Interviewer: The target is a response regulator receiver protein from Pirellulaceae, possibly a single domain of it: MKSTVLFLSGDLIFASRVRAACESADKTFSLAGRLPEELNEDVGWVIVDLSTRNGVVAELMPTVSRVCPEARVVAYGPHVQVARLKGAREAGVPTVLTRGQFDAGLSSMFAD

The starting nanobody, numbered sequentially like the target, is: QVQLQESGGGLVQPGGSLRLSCAASGSTISNYHVGWYRQVPGKERELVATILADGGTMFADSARGRFTISRGNAKNTVYLQMNNLKPEDTAVYYCWSLPPYSYYDETWGQGTQVTVSS

Backbone model:
């Protein structure tokens, strides 16, 4: 059974690129607007696009701790949106990247 | 393969409203993710608003509070209601769809011009 990458974003063009990276790593891609209160055990990554989904950040890590505590959590955003990047770090997101950093690492991000 | 056709653009004064339509043919898009993007000549397309297959909606900061996005499933159409328009909203508006199950059936419409000018 493939592990799932849950991508929380409204940017459908970039979502297509993330989906391609998931396919290359044999991972299931799932696009949503929020982390649901019930998940199956297969979610290995939760990725938040701060440019379109900053509003989910405040409750993100508590929800992850309840429903998918083993998932790797990554937030990313444009480097000019300093307050959103800082807010994600303050909310406890373990990995916070600029859009450019996320993009540069995307091809290898989901490798086991 | 789905085809998208945008309509509803035009010339409007600042503070006015327009409703854009993204009509689909070839396939039903009621379960597709659909987004509106806009492009000013010489610049890259930028996201305006998205409606996900599950009904969730998202907006760029420039659109939040002024625009809404909805589906008219009986007409296989997605709408962008734009209120309180500003000159900086002047652009060609495109819709784009991402099917939930097909990695290669992504499609753009042809665009509709919105001009906000006194």
């Amino acid at each position: 059974m493939k592990s799932t990458v849950l991508f929380l974003s409204g940017d459908l063009i970039f979502a297509s690129r993330v989906r391609a990276a998931c396919e290359s790593a044999d991972k299931t891609f799932s696009l949503a607007g929020r982390l649901p209160e019930e998940l199956n055990e297969d979610v290995g990554w939760v990725i938040v696009d701060l440019s379109t989904r900053n509003g989910v950040v405040a409750e993100l890590m508590p929800t992850v701790s309840r429903v998918c505590p083993e998932a790797r959590v990554v937030a990313y955003g444009p480097h000019v949106q300093v307050a959103r990047l800082k807010g994600a770090r303050e909310a406890g997101v373990p990995t916070v990247l600029t859009r450019g950093q996320f993009d540069a690492g995307l091809s290898s991000m989901f490798a086991d | 393969q789905v085809q998208l056709q945008e309509s509803g653009g035009g010339l409007v004064q600042p503070g006015g409203s327009l409703r854009l339509s993204c009509a689909a043919s070839g396939s039903t898009i009621s379960n597709y993710h659909v987004g509106w993007y806009r492009q000013v000549p010489g610049k890259e397309r930028e996201l305006v608003a998205t409606i996900l297959a599950d009904g969730g909606t998202m907006f760029a900061d420039s659109a939040r509070g002024r625009f809404t996005i909805s589906r008219g499933n009986a007409k296989n159409t997605v709408y962008l209601q734009m209120n309180n328009l500003k000159p900086e909203d002047t652009a060609v508006y495109y819709c784009w769809s991402l099917p939930p199950y097909s990695y290669y059936d992504e499609t753009w419409g042809q665009g509709t011009q919105v001009t906000v000018s006194s």

Designer: All structures here, and all verdicts on whether binding rises, falls or holds, are computed rather than measured.

Interviewer: The first trial changes the binder's glycine 56 to glutamate and glutamate 106 to lysine. What happens?

Designer: Computed binding goes up sharply, and this becomes the baseline. Gly56 in CDR2 has no lasting contact, whereas Glu56 rests against target Gly33 and forms salt bridges with Arg34 and Arg53. In CDR3, Lys106 gives up the glutamate's hydrogen bond to target Ser16 and salt bridge to Arg19. The new CDR2 contacts plausibly outweigh that loss, though the mutations come together.

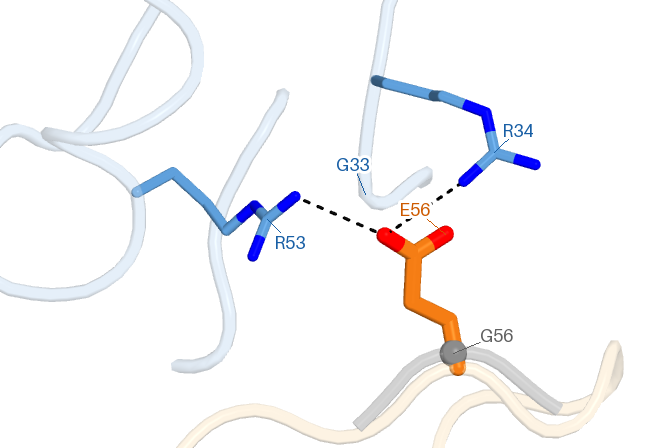
Glycine 56 to glutamate beside target Gly33, Arg34 and Arg53, with the old side chain gray, the new one orange and target residues blue. Throughout, dashed lines are the polar contacts of just the one model drawn; only those that persist from model to model count as bonds in the text.

Interviewer: What about glycine 35 to proline with leucine 98 to isoleucine?

Designer: The pair is far inferior by the score and is dropped. In the baseline, CDR1's Gly35 grazes target Leu12, while CDR3's Leu98 lies against Leu12, Ser16 and Arg19. The variant has no reliable placement on the target. Proline may strain the backbone, but neither mutation can be singled out.

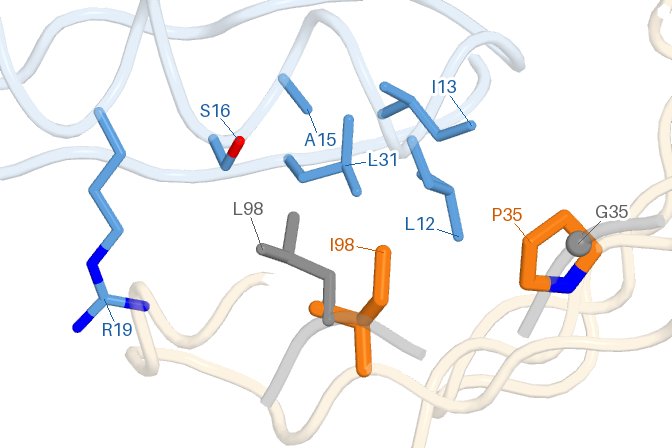
Glycine 35 to proline and leucine 98 to isoleucine near target Leu12, Ser16 and Arg19.

Interviewer: And glutamate 56 to glycine with leucine 98 to alanine?

Designer: Predicted binding is much weaker, again without a trustworthy pose, so the baseline stays. Trimming both side chains removes the groups that reach target Arg34 and Arg53 in one area and Leu12, Ser16 and Arg19 in another, which may be too much at once.

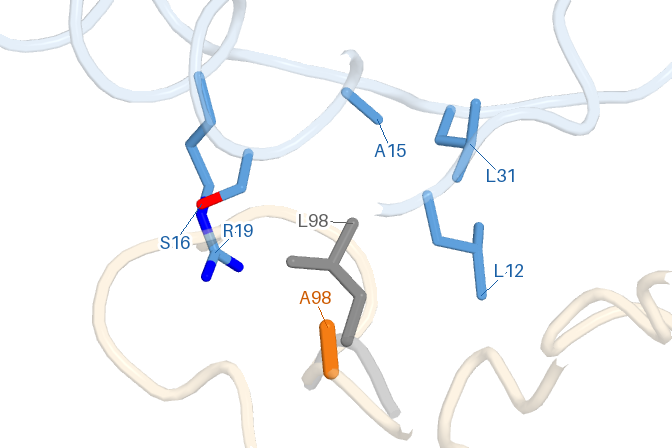
Leucine 98 to alanine, overlaid on the earlier design's pose, near target Leu12, Ser16 and Arg19.

Interviewer: What does leucine 98 to isoleucine do alone?

Designer: It comes out behind in the prediction and isn't kept. Ile98 still meets target Leu12 but loses Ser16 and Arg19, and binder Pro99 loses its backbone hydrogen bond to Arg19. Isoleucine branches closer to the backbone, which may suit this arrangement of the loop poorly.

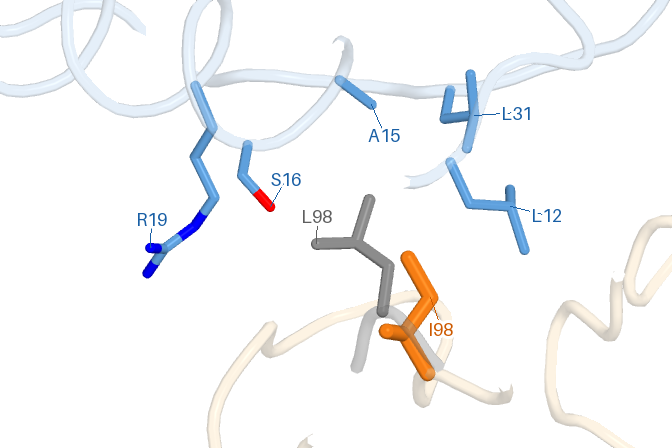
Leucine 98 to isoleucine near target Leu12, Ser16 and Arg19.

Interviewer: How does methionine 58 to alanine fare?

Designer: It is predicted to stabilize the complex and becomes the baseline. Met58 in CDR2 lies against target Ser9, Gly10 and Arg53; Ala58 meets Thr52 instead. Binder Asp54 gains a hydrogen bond to the backbone of target Gly33, Thr57's backbone bonds to Arg53, and Glu56 settles against Arg34. Removing bulk seems to let CDR2 sit closer, although Leu52 loses target Ala32 and Leu98 loosens from Ser16 and Arg19.

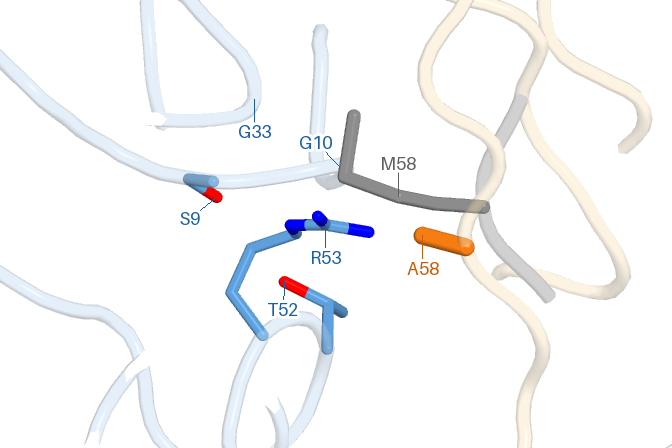
Methionine 58 to alanine among target Ser9, Gly10, Thr52 and Arg53.

Interviewer: Next, leucine 98 to phenylalanine with tyrosine 103 to phenylalanine?

Designer: Computed binding is essentially unchanged, and neither is kept. Leu98 now only skims the target, whereas Phe98 covers Leu12, Ala15, Ser16, Arg19, Phe29 and Leu31. Its CDR3 neighbor at 103, however, largely withdraws from Arg19. The rings may be competing for one patch.

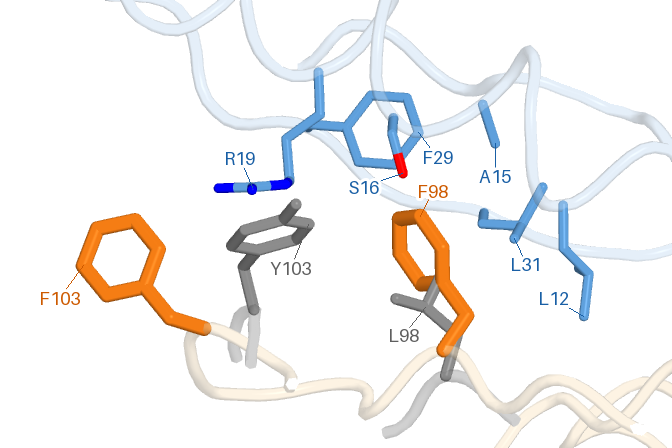
Leucine 98 and tyrosine 103, each to phenylalanine, near target Leu12, Arg19, Phe29 and Leu31.

Interviewer: And leucine 98 to isoleucine on this baseline?

Designer: The prediction is about level, so leucine stays. Leu98 brushes target Leu12, Arg19 and Leu31, and Ile98 brushes only Leu31. The mutation that cost something earlier probably has little left to disrupt once Ala58 is present.

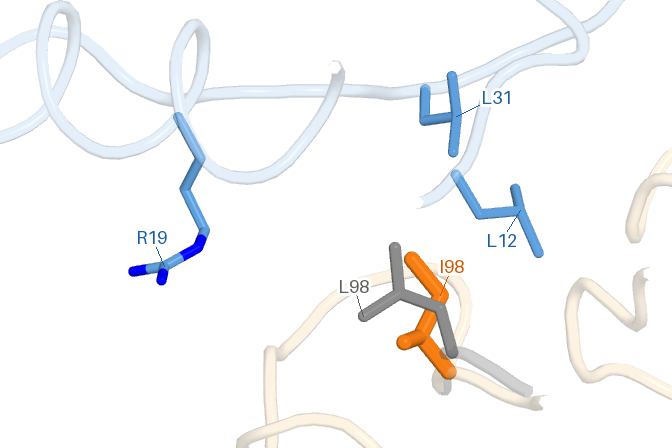
Leucine 98 to isoleucine beside target Leu12, Arg19 and Leu31.

Interviewer: Suppose tryptophan 96 to leucine accompanies leucine 98 to isoleucine?

Designer: That design is superior by the score, and both mutations enter the baseline. Trp96 in CDR3 contacts target Leu12 and Ile13; Leu96 keeps Leu12, which Ile98 now also presses against. Binder Tyr103 gains target Phe29 and Leu31, while framework Tyr37 loses hydrogen bonds to Asp11 and the Ile13 backbone. Since Ile98 alone was neutral, the smaller residue at 96, alone or with it, probably lets CDR3 settle onto this hydrophobic surface.

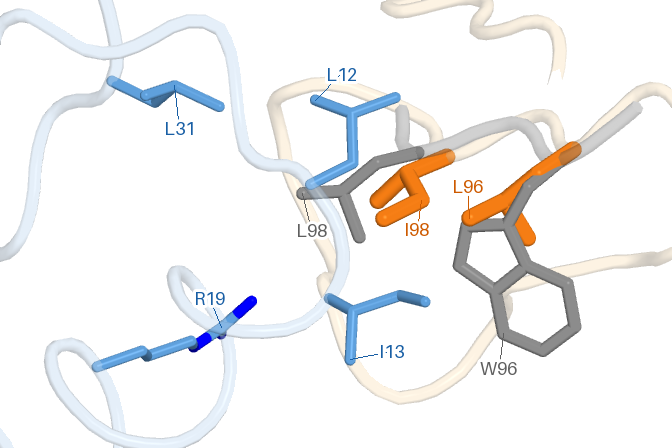
Tryptophan 96 to leucine and leucine 98 to isoleucine near target Leu12, Ile13 and Leu31.

Interviewer: What follows from tyrosine 104 to phenylalanine?

Designer: Predicted binding holds steady, and the baseline stands. Without its hydroxyl, this CDR3 residue loses a hydrogen bond to target Glu23 and merely grazes Arg19. That bond apparently adds little, perhaps because water competes for it.

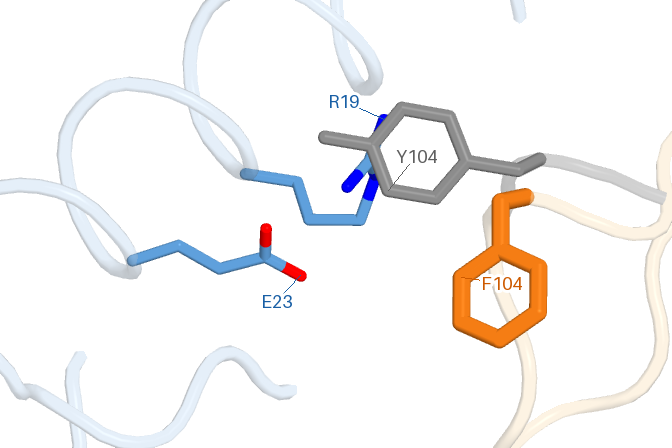
Tyrosine 104 to phenylalanine near target Arg19 and Glu23.

Interviewer: How about leucine 96 to tryptophan with lysine 106 to proline?

Designer: The pair is predicted to destabilize the complex and is discarded. Trp96 meets target Leu12 as leucine does, and Pro106 loses lysine's faint contact with Ser16. Binder Tyr37 regains its hydrogen bonds and Leu47 reaches target Asp11, but Tyr103 leaves Phe29 and Leu31. That suggests the hydrophobic contact is worth more, though proline may share the blame.

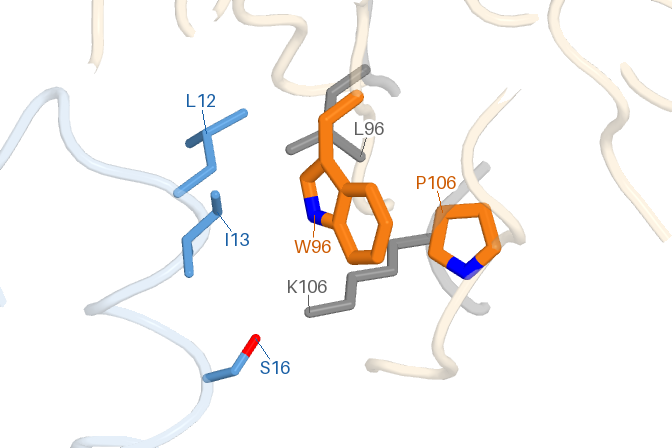
Leucine 96 to tryptophan and lysine 106 to proline near target Leu12, Ile13 and Ser16.

Interviewer: And isoleucine 98 to alanine with tyrosine 103 to phenylalanine?

Designer: They leave the score about where it was and aren't adopted. Ala98 lets go of target Leu12, but Phe103 picks up Leu12 and Ala15 while keeping Arg19, Phe29 and Leu31. The ring may fill the vacated space.

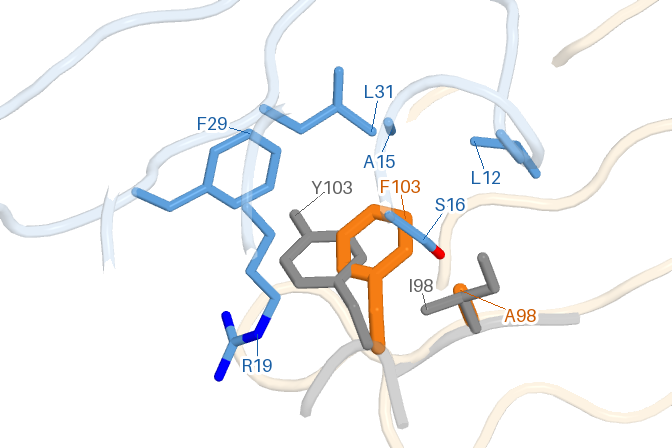
Isoleucine 98 to alanine and tyrosine 103 to phenylalanine near target Leu12, Ala15, Phe29 and Leu31.

Interviewer: What about glutamate 56 to glycine by itself?

Designer: Computed binding goes down, so Glu56 stays. Glycine only brushes target Arg34, losing the salt bridges to Arg34 and Arg53 and the close fit against Gly33. A side chain evidently helps here, though this trial can't separate charge from bulk.

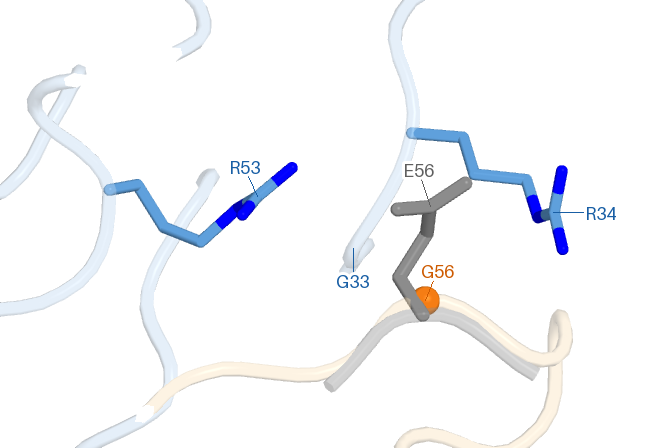
Glutamate 56 to glycine beside target Gly33, Arg34 and Arg53.

Interviewer: And tyrosine 103 to phenylalanine alone?

Designer: It makes no appreciable difference to the prediction, and tyrosine is retained. Phe103 keeps target Arg19, Phe29 and Leu31 and adds Ala15 and Ser16, while binder Tyr104 leans on Glu23. The hydroxyl looks dispensable.

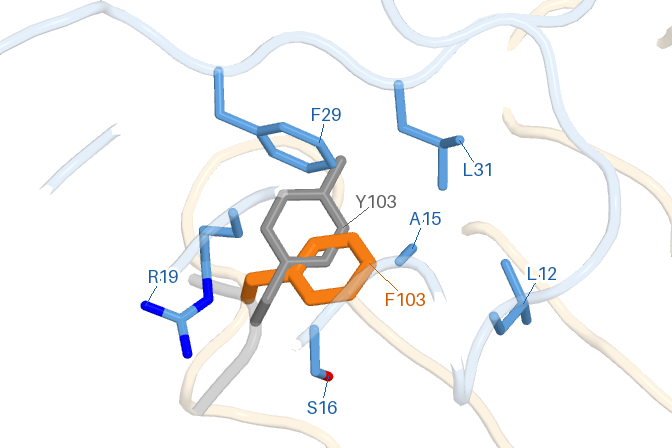
Tyrosine 103 to phenylalanine among target Ala15, Ser16, Arg19, Phe29 and Leu31.

Interviewer: What happens with glutamate 56 to valine?

Designer: Predicted binding is about equal, leaving the baseline as it is. The salt bridges go, as does binder Thr57's backbone bond to target Arg53, yet Val56 nestles against Gly33, Arg34 and Arg53. Arginine has a hydrocarbon stem as well as a charged tip, so nonpolar contact can apparently replace charge pairing.

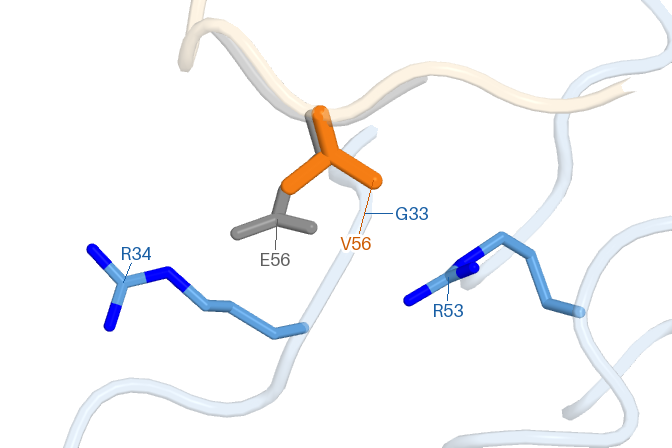
Glutamate 56 to valine beside target Gly33, Arg34 and Arg53.

Interviewer: And serine 102 to aspartate?

Designer: The score is effectively the same, so serine remains. Neither residue at this CDR3 position holds on to the target, and the added charge finds no steady partner there.

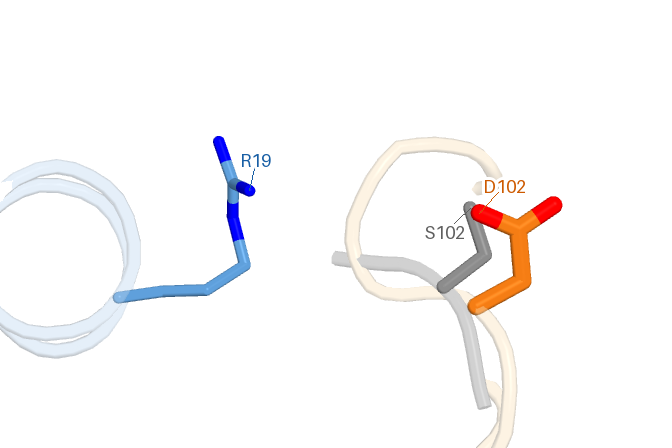
Serine 102 to aspartate, with target Arg19.

Interviewer: What about aspartate 54 to glutamate with tyrosine 103 to isoleucine?

Designer: This design falls behind in the prediction and is set aside. Glu54 keeps the hydrogen bond to target Gly33's backbone but loses both its backbone bond to Arg34 and its fit against that residue. Ile103 reaches Ala15 and Arg19 but not Phe29 or Leu31. Binder Leu52 regains target Ala32, evidently without compensating. Either mutation could be responsible.

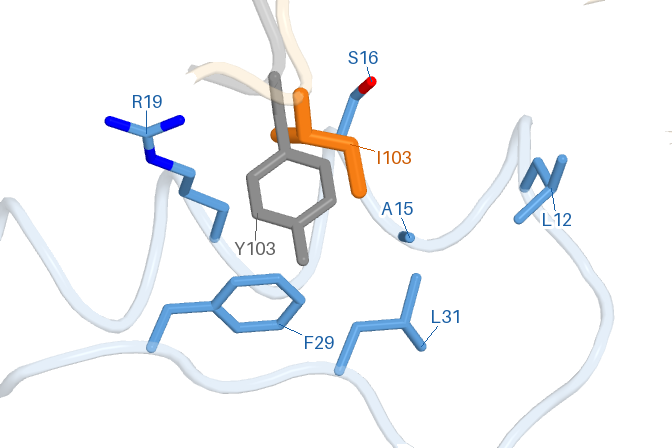
Tyrosine 103 to isoleucine near target Ala15, Arg19, Phe29 and Leu31.

Interviewer: And tyrosine 101 to lysine?

Designer: Computed binding hardly moves, and the mutation isn't kept. Neither side chain at this CDR3 position makes lasting contact with the target, which probably explains the tolerance.

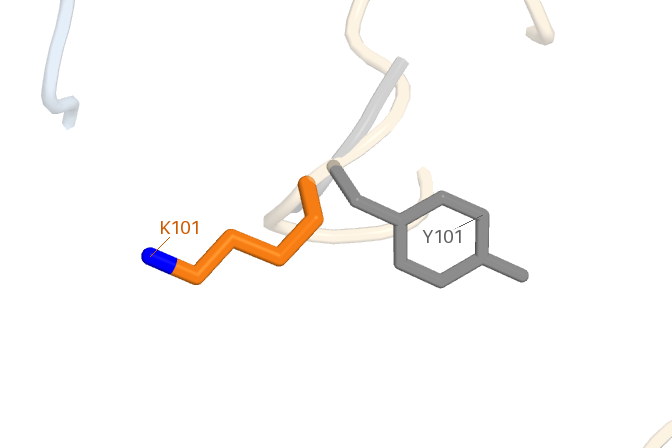
Tyrosine 101 to lysine, with no target residue close enough to draw.

Interviewer: Which design is best overall?

Designer: The one carrying Glu56, Ala58, Leu96, Ile98 and Lys106. It is far superior to the start by the score, with a confidently modelled interface: QVQLQESGGGLVQPGGSLRLSCAASGSTISNYHVGWYRQVPGKERELVATILADGETAFADSARGRFTISRGNAKNTVYLQMNNLKPEDTAVYYCLSIPPYSYYDKTWGQGTQVTVSS

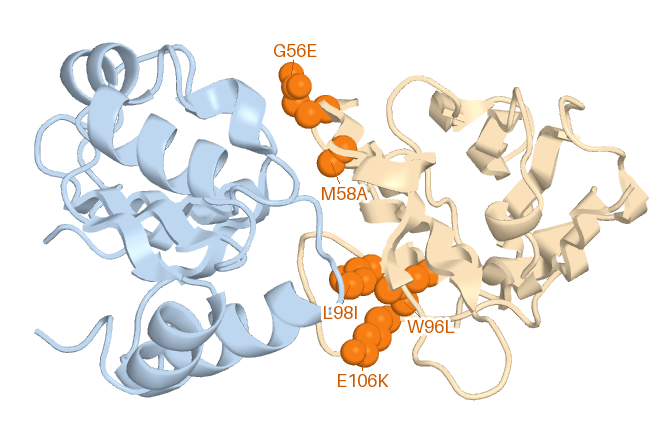
The whole final complex, target pale blue and binder pale orange, with side chains that differ from the start as orange spheres.

Interviewer: What does this target want from a binder?

Designer: The predictions favor covering its hydrophobic Leu12, Ile13, Phe29 and Leu31. The binder does that with Leu96, Ile98 and an aromatic ring at 103, either tyrosine or phenylalanine, supported by the unvaried His33, Tyr37, Thr50, Leu52 and Trp108.

They also favor CDR2 lying close to target Gly33, Arg34 and Arg53, with a small residue at 58, glutamate or valine at 56, and Asp54 retained. Binder positions 101 and 102, and the hydroxyl at 104, seem to matter little.

Avoid glycine at 56, methionine at 58 and probably tryptophan at 96. Proline at 35 or 106, glutamate at 54 and isoleucine at 103 are suspect, but appear only in combinations. Judge position 98 in context, because its predicted effect depends on the rest of the binder.